# Editing an antibody Fv against a Neisseriales arsenate reductase

## The starting design

The starting design is an antibody Fv that sits across helices and loops of arsenate reductase from Neisseriales.

Target: MRVQYYHNPACSKSRQGLATLQARGIEVELVSYLQQPPSVEELDRLLQRLGMDDPRQLMRQQEAEFKELGLAEASLSRAHLLAAMVAHPRLIERPIVVCGEQALVARPSERLAPWLDALFGASAA

Starting design: VH: EVQLVESGGGLVQPGGSLRLSCAASGYTISDYEMNWVRQAPGKGLEWVGMIFASVDATRYNQKFKDRFTISVDKSKNTLYLQMNSLRAEDTAVYYCARDDDDDYYDDSKYWGQGTLVTVSS VL: DIQMTQSPSSLSASVGDRVTITCRASKTIDIFLAWYQQKPGKAPKLLIYSSDRLASGVPSRFSGSGSGTDFTLTISSLQPEDFATYYCQQIGVEQFTFGQGTKVEIK

Numbering runs sequentially along each chain. All structures and binding changes are computed, and none is confirmed by measurement.

Heavy-chain CDR-H2 rests on the target helix bearing Arg15, Gln16, Ala19 and Thr20. Acidic residues in CDR-H1 and CDR-H3 pair with target Lys13, Arg15, Arg60, Arg94 and Arg107, while the light chain covers target Pro9, Ala10, Leu34 and Arg90. Each round edits the best design so far, called the parent, and only a predicted improvement replaces it.

## Round 1: heavy-chain Phe52 to Glu and Tyr104 to Gly; light-chain Asp30 to Leu

Modelled against the target, this variant shows a large loss in affinity. No reliable pose emerges. The edits remove the Phe52 ring from target Arg15, Gln16 and Ala19, the Tyr104 ring from target Gln62, and the Asp30 hydrogen bond to target Gln35. Any of these losses could contribute.

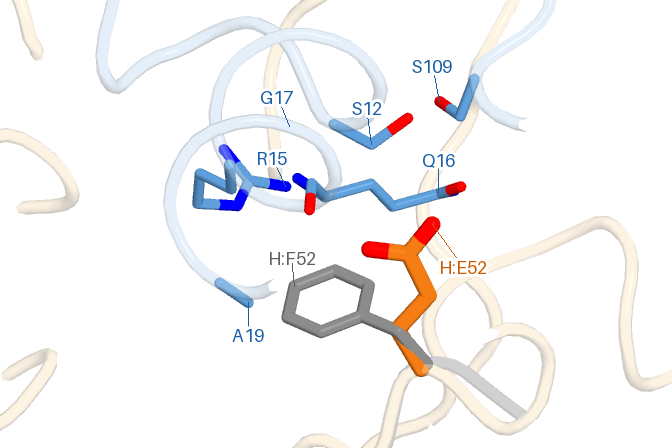
Heavy-chain Phe52 to Glu, overlaid on the parent's pose near target Arg15, Gln16 and Ala19, with the old side chain gray, the new orange and target residues blue. Each close-up shows one of several predicted models, with close polar atoms joined by dashes; the text counts only contacts that most of the models share.

## Round 2: heavy-chain Asp31 to Asn and Phe52 to Asn; light-chain Ile31 to Leu and Ile91 to Ser

If these edits are made, binding is predicted to be much poorer. The pose is again uncertain. Asn31 removes a charge that faced target Glu110, but small polar residues probably cannot replace the packing of Phe52 on the target helix and Ile91 on target Ala10.

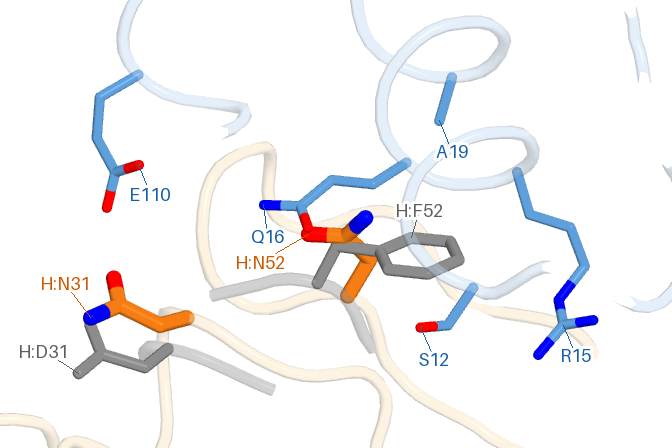
Heavy-chain Phe52 to Asn and Asp31 to Asn, with target Arg15, Gln16 and Glu110.

## Round 3: heavy-chain Arg59 to Met, Asp102 to Glu and Tyr105 to Asp

This variant's predicted affinity stays about level with the parent's. The pose shifts, and the longer Glu102 keeps a salt bridge to target Arg94 while exchanging target Arg60 for Arg90 and Asn8. Met59 gives up Arg59's contacts with target Ala19 and Gln22, and Asp105 finds no lasting partner. Gains and losses may cancel.

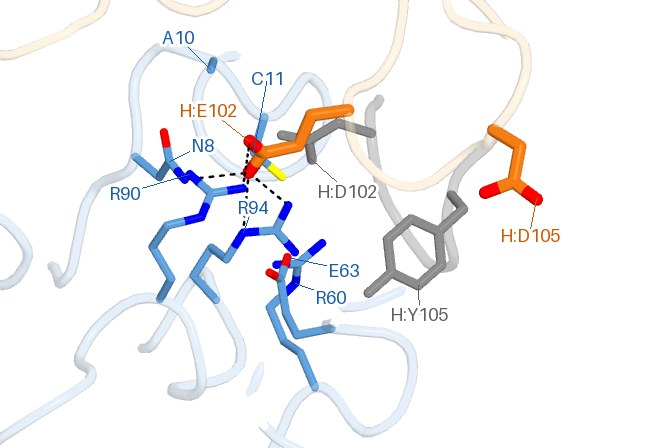
Heavy-chain Asp102 to Glu and Tyr105 to Asp, with target Asn8, Arg60, Arg90 and Arg94.

## Round 4: heavy-chain Tyr32 to Leu and Phe52 to Arg; light-chain Ser50 to Tyr and Gly92 to Phe

With these edits, predicted binding goes down sharply. The model cannot place the variant reliably. Arg52 would bring positive charge beside target Arg15, and the new light-chain rings may crowd target Arg90 and Pro9, where small residues sat.

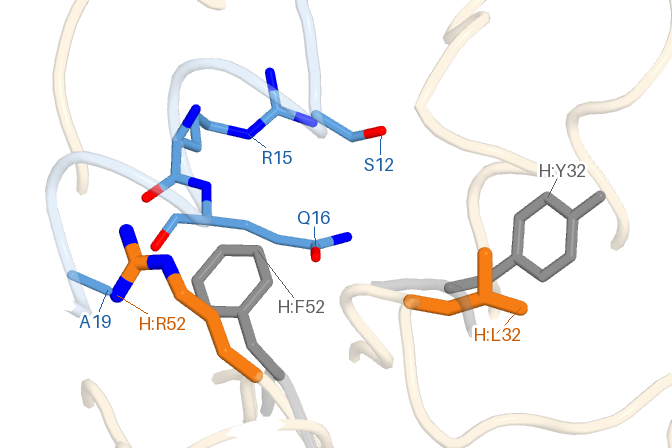
Heavy-chain Phe52 to Arg and Tyr32 to Leu, overlaid on the parent's pose near target Arg15 and Gln16.

## Round 5: heavy-chain Asp31 to Ser and Asp103 to Glu

For the binder carrying this pair, computed association is on par with the parent's. Glu103 loses Asp103's salt bridges to target Arg60 and Arg107. However, like-charge pairings also disappear, between position 103 and target Glu93 and between position 31 and target Glu110, which may compensate.

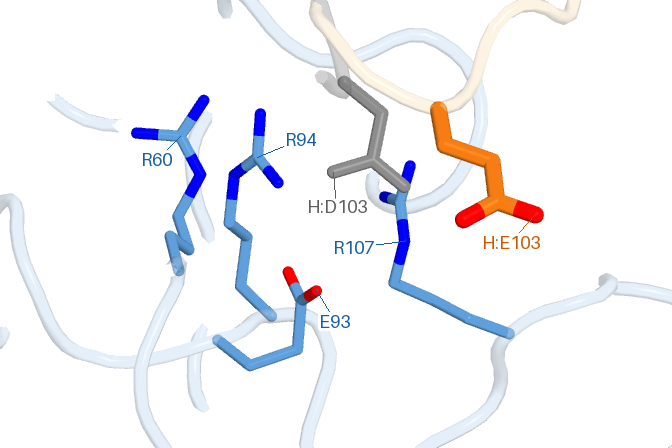
Heavy-chain Asp103 to Glu, with target Arg60, Glu93, Arg94 and Arg107.

## Round 6: heavy-chain Asp101 to Tyr and Asp102 to Trp; light-chain Asp30 to Gln and Arg53 to Lys

This variant shows a loss in modelled affinity. Tyr101 contacts target Lys13 and Trp102 lies against target Ala10 and Cys11, but the aspartates' salt bridges are gone. Lys53 also drops the bridges to target Glu63 and Glu65, and Gln30 the hydrogen bond to target Gln35. Added packing apparently does not repay these polar losses.

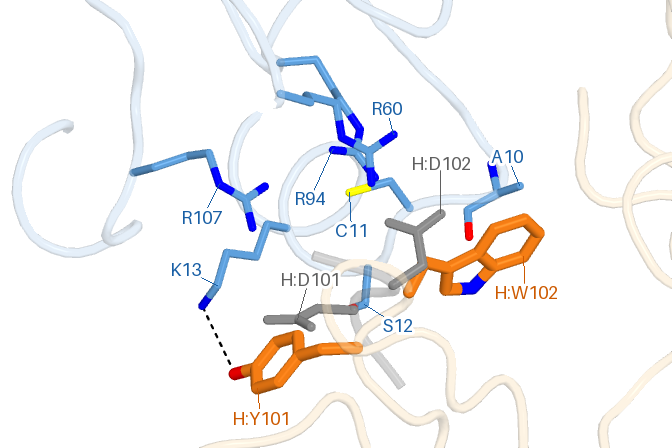
Heavy-chain Asp102 to Trp and Asp101 to Tyr, with target Ala10, Cys11, Lys13 and Arg60.

## Round 7: heavy-chain Phe52 to Tyr and Ala57 to Ser

If both edits are made, binding is predicted to be better. Tyr52 keeps an aromatic ring on target Gln16, though it no longer covers target Arg15 and Ala19. Heavy-chain Glu33 and Val55 now pack on those two residues, respectively, and the backbone of heavy-chain Asp31 hydrogen-bonds to target Gln16. Ser57, like the alanine, only grazes target Ala19. The benefit may come from a closer overall fit to the helix, and both edits are carried forward.

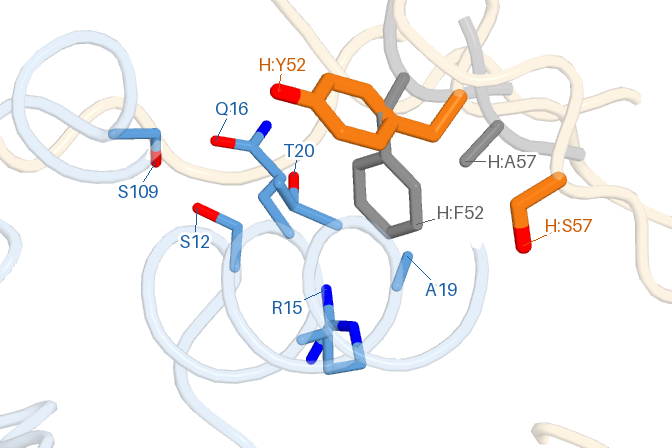
Heavy-chain Phe52 to Tyr and Ala57 to Ser, with target Arg15, Gln16 and Ala19.

## Round 8: heavy-chain Tyr52 to Phe and Asp101 to Glu; light-chain Asp52 to Asn

This variant's predicted affinity sinks below the new parent's. Phe52 still rests on target Gln16, but heavy-chain Glu33 and Val55 lose packing along the helix. Neutral Asn52 forfeits the salt bridge to target Arg90. New contact between Glu101 and target Lys13 seems insufficient to offset this, and the reversion's own share is unresolved.

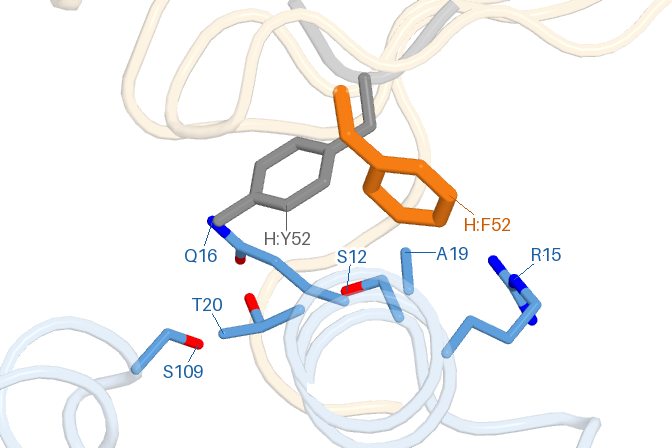
Heavy-chain Tyr52 to Phe, with target Arg15, Gln16 and Ala19.

## Round 9: heavy-chain Asp31 to Lys and Ser54 to Glu; light-chain Ile91 to Tyr

With these edits, predicted binding goes up. Lys31 removes the like-charge pairing with target Glu110 without forming a salt bridge. Tyr91 offers target Ala10 a broad ring in place of a branched chain, while Glu54 makes no stable contact. Light-chain Asp30 also moves from target Gln35 to a salt bridge with target Arg90. Better charge matching may explain the gain, and all three edits enter the parent.

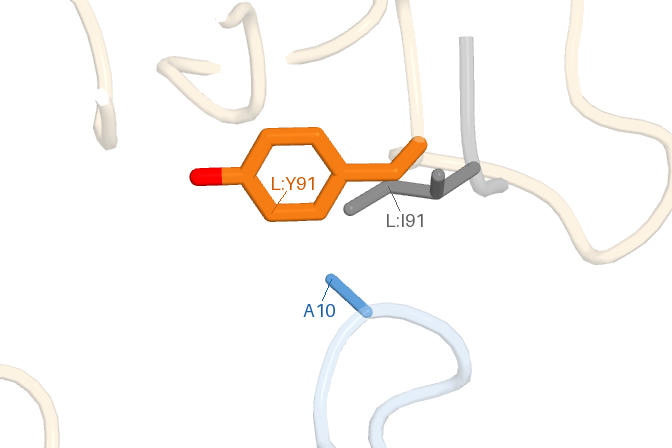
Light-chain Ile91 to Tyr, with target Ala10.

## Round 10: heavy-chain Tyr52 to Met and Asp101 to Ser; light-chain Gly92 to Pro

For this binder, computed association is disfavored relative to the parent. Met52 packs on target Gln16 and Ala19, Ser101 bonds to the target backbone at Ala10 and Ser12, and Pro92 meets target Arg15. The pose shifts, however, and the lost contacts may matter more: heavy-chain Glu33 no longer packs on target Arg15, and light-chain Asp30 releases target Arg90.

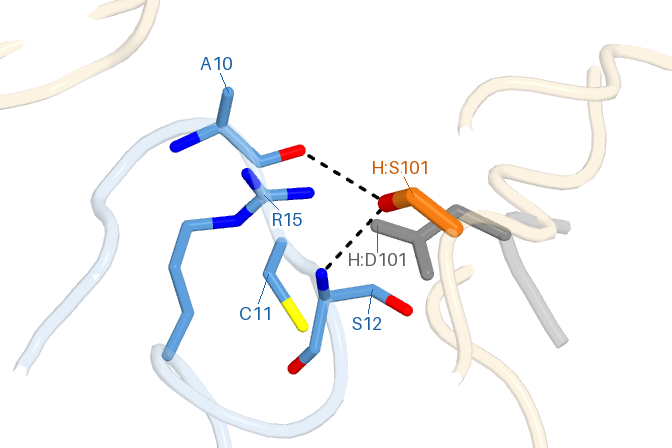
Heavy-chain Asp101 to Ser, with target Ala10, Cys11 and Ser12.

## Round 11: heavy-chain Asp107 to Gly and Ser108 to Phe; light-chain Phe32 to Tyr and Glu94 to Ile

Modelled against the target, this variant shows a gain in affinity. Tyr32 keeps a ring on target Ala10 and, with a hydroxyl now available, trades contact with target Leu34 for a hydrogen bond to target Asn8. Ile94 packs on target Arg15, whereas the glutamate contacted target His7 and Pro9. Neither heavy-chain edit makes steady target contact, but they may reshape CDR-H3, since heavy-chain Tyr104 now engages target Glu93 and Arg107. All four edits are kept.

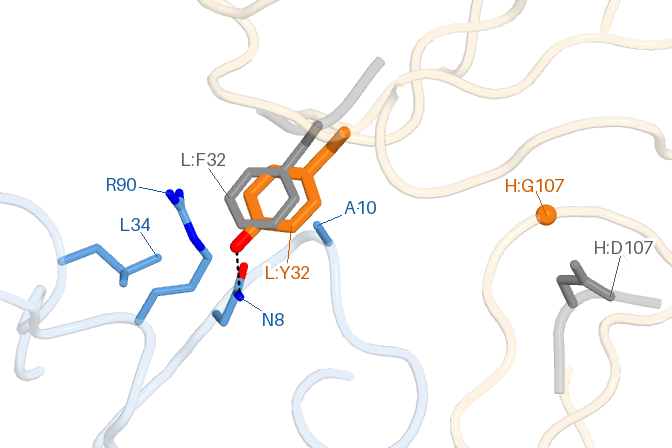
Light-chain Phe32 to Tyr and heavy-chain Asp107 to Gly, with target Asn8, Ala10 and Leu34.

## Round 12: heavy-chain Lys31 to Arg and Tyr104 to Glu

If these edits are made, binding is expected to be comparable. Arg31 forms a salt bridge with target Glu110. Glu104 gives up the tyrosine's contacts with target Glu93 and Arg107 and pairs with target Arg60 instead. The exchange appears roughly even, and the parent stays.

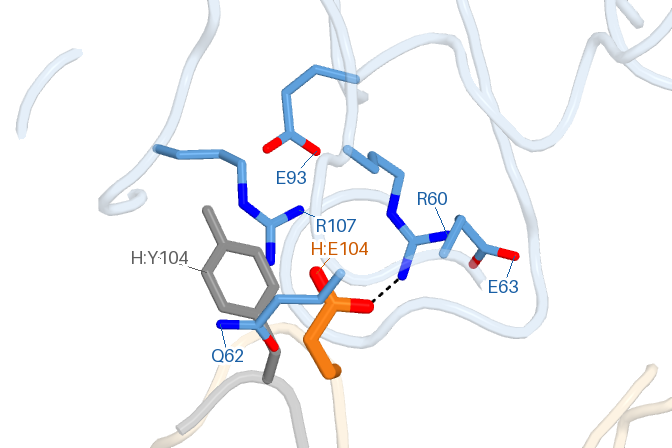
Heavy-chain Tyr104 to Glu, with target Arg60, Glu93 and Arg107.

## Round 13: heavy-chain Ser57 to Arg, Asp99 to Gly and Tyr104 to Phe; light-chain Tyr32 to Arg

This variant's predicted affinity sinks far below the parent's. It has no dependable pose. The edits remove the side-chain groups that could hydrogen-bond from Asp99 to target Ser12, Tyr104 to target Glu93 and Tyr32 to target Asn8. Two added arginines may also suit this basic surface poorly.

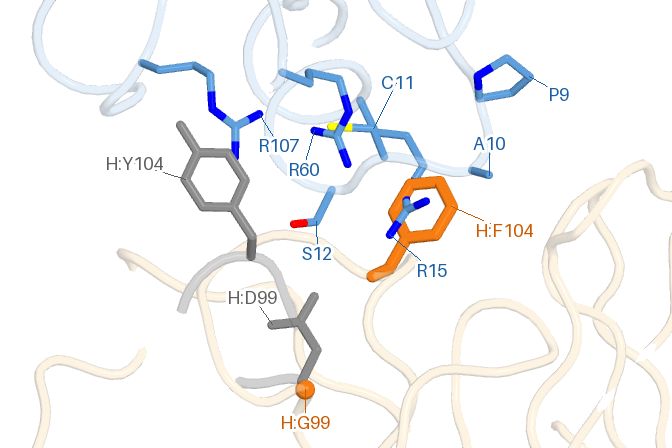
Heavy-chain Tyr104 to Phe and Asp99 to Gly, overlaid on the parent's pose near target Ser12 and Arg107.

## Round 14: heavy-chain Glu33 to Val; light-chain Ile31 to Ser, Tyr32 to Trp and Arg53 to Leu

With these edits, predicted binding drops steeply. Val33 retains contact with target Gln16 but cannot form the salt bridge to target Arg15. Ser31 loosens packing on target Arg90, and Trp32 covers target Asn8 without hydrogen-bonding to it. Leu53, like the arginine, is peripheral. The combined losses plausibly explain the decline.

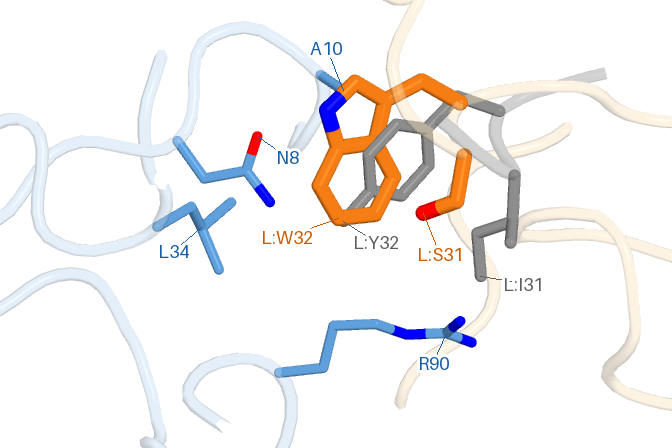
Light-chain Tyr32 to Trp and Ile31 to Ser, with target Asn8, Ala10 and Arg90.

## Round 15: heavy-chain Asp99 to Asn and Tyr104 to Trp; light-chain Tyr32 to Leu

For this binder, computed association is weaker than the parent's. Asn99 preserves the hydrogen bond to target Ser12. Trp104 leaves target Glu93 and Arg107 for Arg60 and Gln62, while Leu32 keeps target Ala10 but loses the bond to target Asn8. A similar move at position 104 was tolerated in round 12, which points tentatively to Leu32 or the lost charge at position 99.

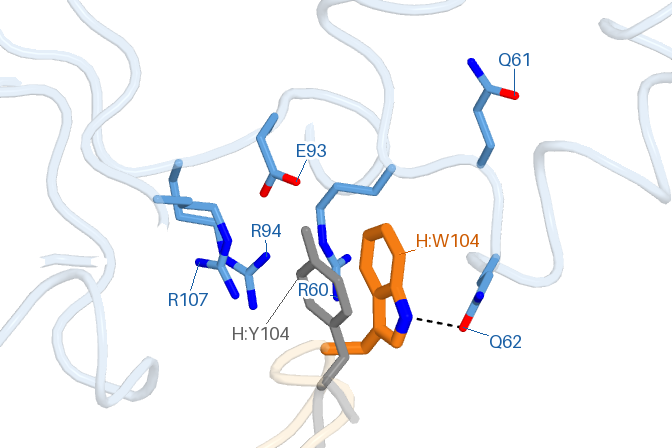
Heavy-chain Tyr104 to Trp, with target Arg60, Gln62, Glu93 and Arg107.

## Round 16: heavy-chain Glu33 to Leu, Val55 to Ile and Ser57 to His

This variant shows a large loss in modelled affinity. No trustworthy pose is found. As in round 14, a hydrophobic residue replaces the acid paired with target Arg15. The larger Ile55 and His57 may also crowd the helix around target Ala19.

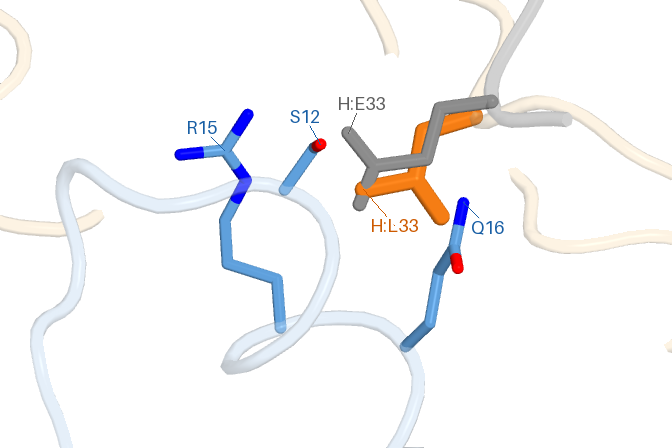
Heavy-chain Glu33 to Leu, with target Ser12, Arg15 and Gln16.

## Round 17: heavy-chain Asp101 to Glu and Tyr104 to Ala; light-chain Ile31 to Leu and Phe96 to Gln

If these edits are made, binding is predicted to be far poorer. Glu101 reaches target Arg107 but loses Asp101's hydrogen bonds to target Ser12 and Gln16 and its salt bridge to target Lys13. Ala104 is left with a backbone bond to target Arg60. Leu31 still packs on target Arg90, though light-chain Asp30 loses its bridge there, and Gln96 loses a faint contact with target Arg15. Disrupted CDR-H3 contacts are a likely contributor.

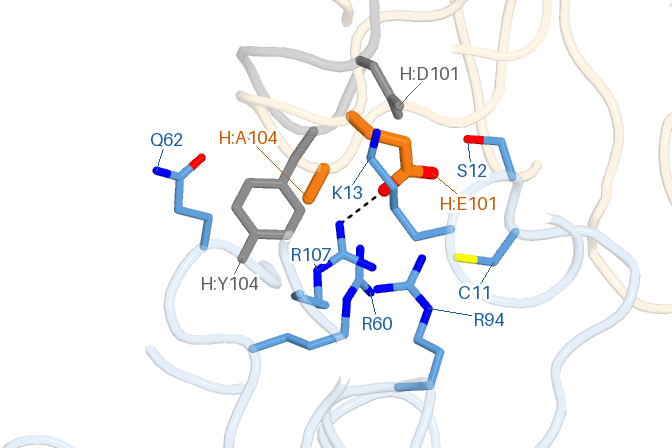
Heavy-chain Asp101 to Glu and Tyr104 to Ala, with target Ser12, Lys13, Arg60 and Arg107.

## The final design

The best design is the round 11 variant, which combines the edits of rounds 7, 9 and 11. It has a confidently modelled interface and is predicted to bind far better than the start.

Final design: VH: EVQLVESGGGLVQPGGSLRLSCAASGYTISKYEMNWVRQAPGKGLEWVGMIYAEVDSTRYNQKFKDRFTISVDKSKNTLYLQMNSLRAEDTAVYYCARDDDDDYYDGFKYWGQGTLVTVSS VL: DIQMTQSPSSLSASVGDRVTITCRASKTIDIYLAWYQQKPGKAPKLLIYSSDRLASGVPSRFSGSGSGTDFTLTISSLQPEDFATYYCQQYGVIQFTFGQGTKVEIK

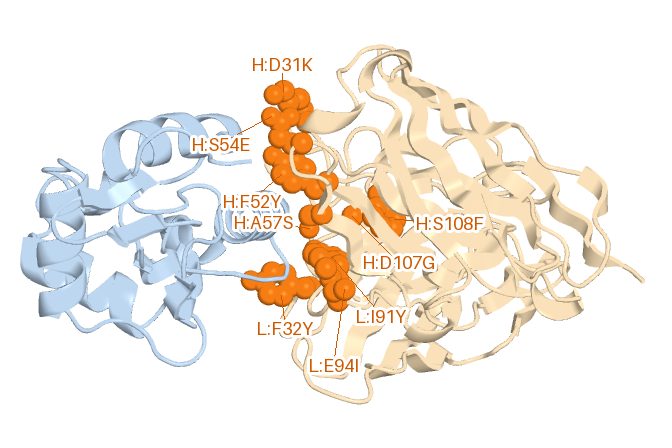
The final complex, with the target pale blue, the binder pale orange and side chains that differ from the start as orange spheres.

## What the target wants from a binder

Because edits came in groups, each positional preference is an inference. The predictions favor acids facing the target's basic residues: heavy-chain Glu33 at Arg15, heavy-chain Asp101 at Lys13 and light-chain Asp30 at Arg90. Heavy-chain Asp99 and Asp101 also hydrogen-bond to target Ser12.

Along the target helix, they favor an aromatic residue at heavy-chain 52, with Tyr in the best design, and compact Val55 against target Ala19, Thr20 and Ala23. Light-chain Tyr32 and Tyr91 cover target Ala10, with Tyr32 also bonding to target Asn8. Light-chain Ile31 and Ile94 supply nonpolar packing on target Arg90 and Arg15, respectively. Heavy-chain Tyr104 spans target Glu93 and Arg107, although a variant with Glu there fares comparably.

The predictions argue against non-aromatic residues at heavy-chain 52, hydrophobic residues at heavy-chain 33, and replacing heavy-chain Asp101 or light-chain Tyr32. They also give little reason to trade established salt bridges and hydrogen bonds for extra bulk.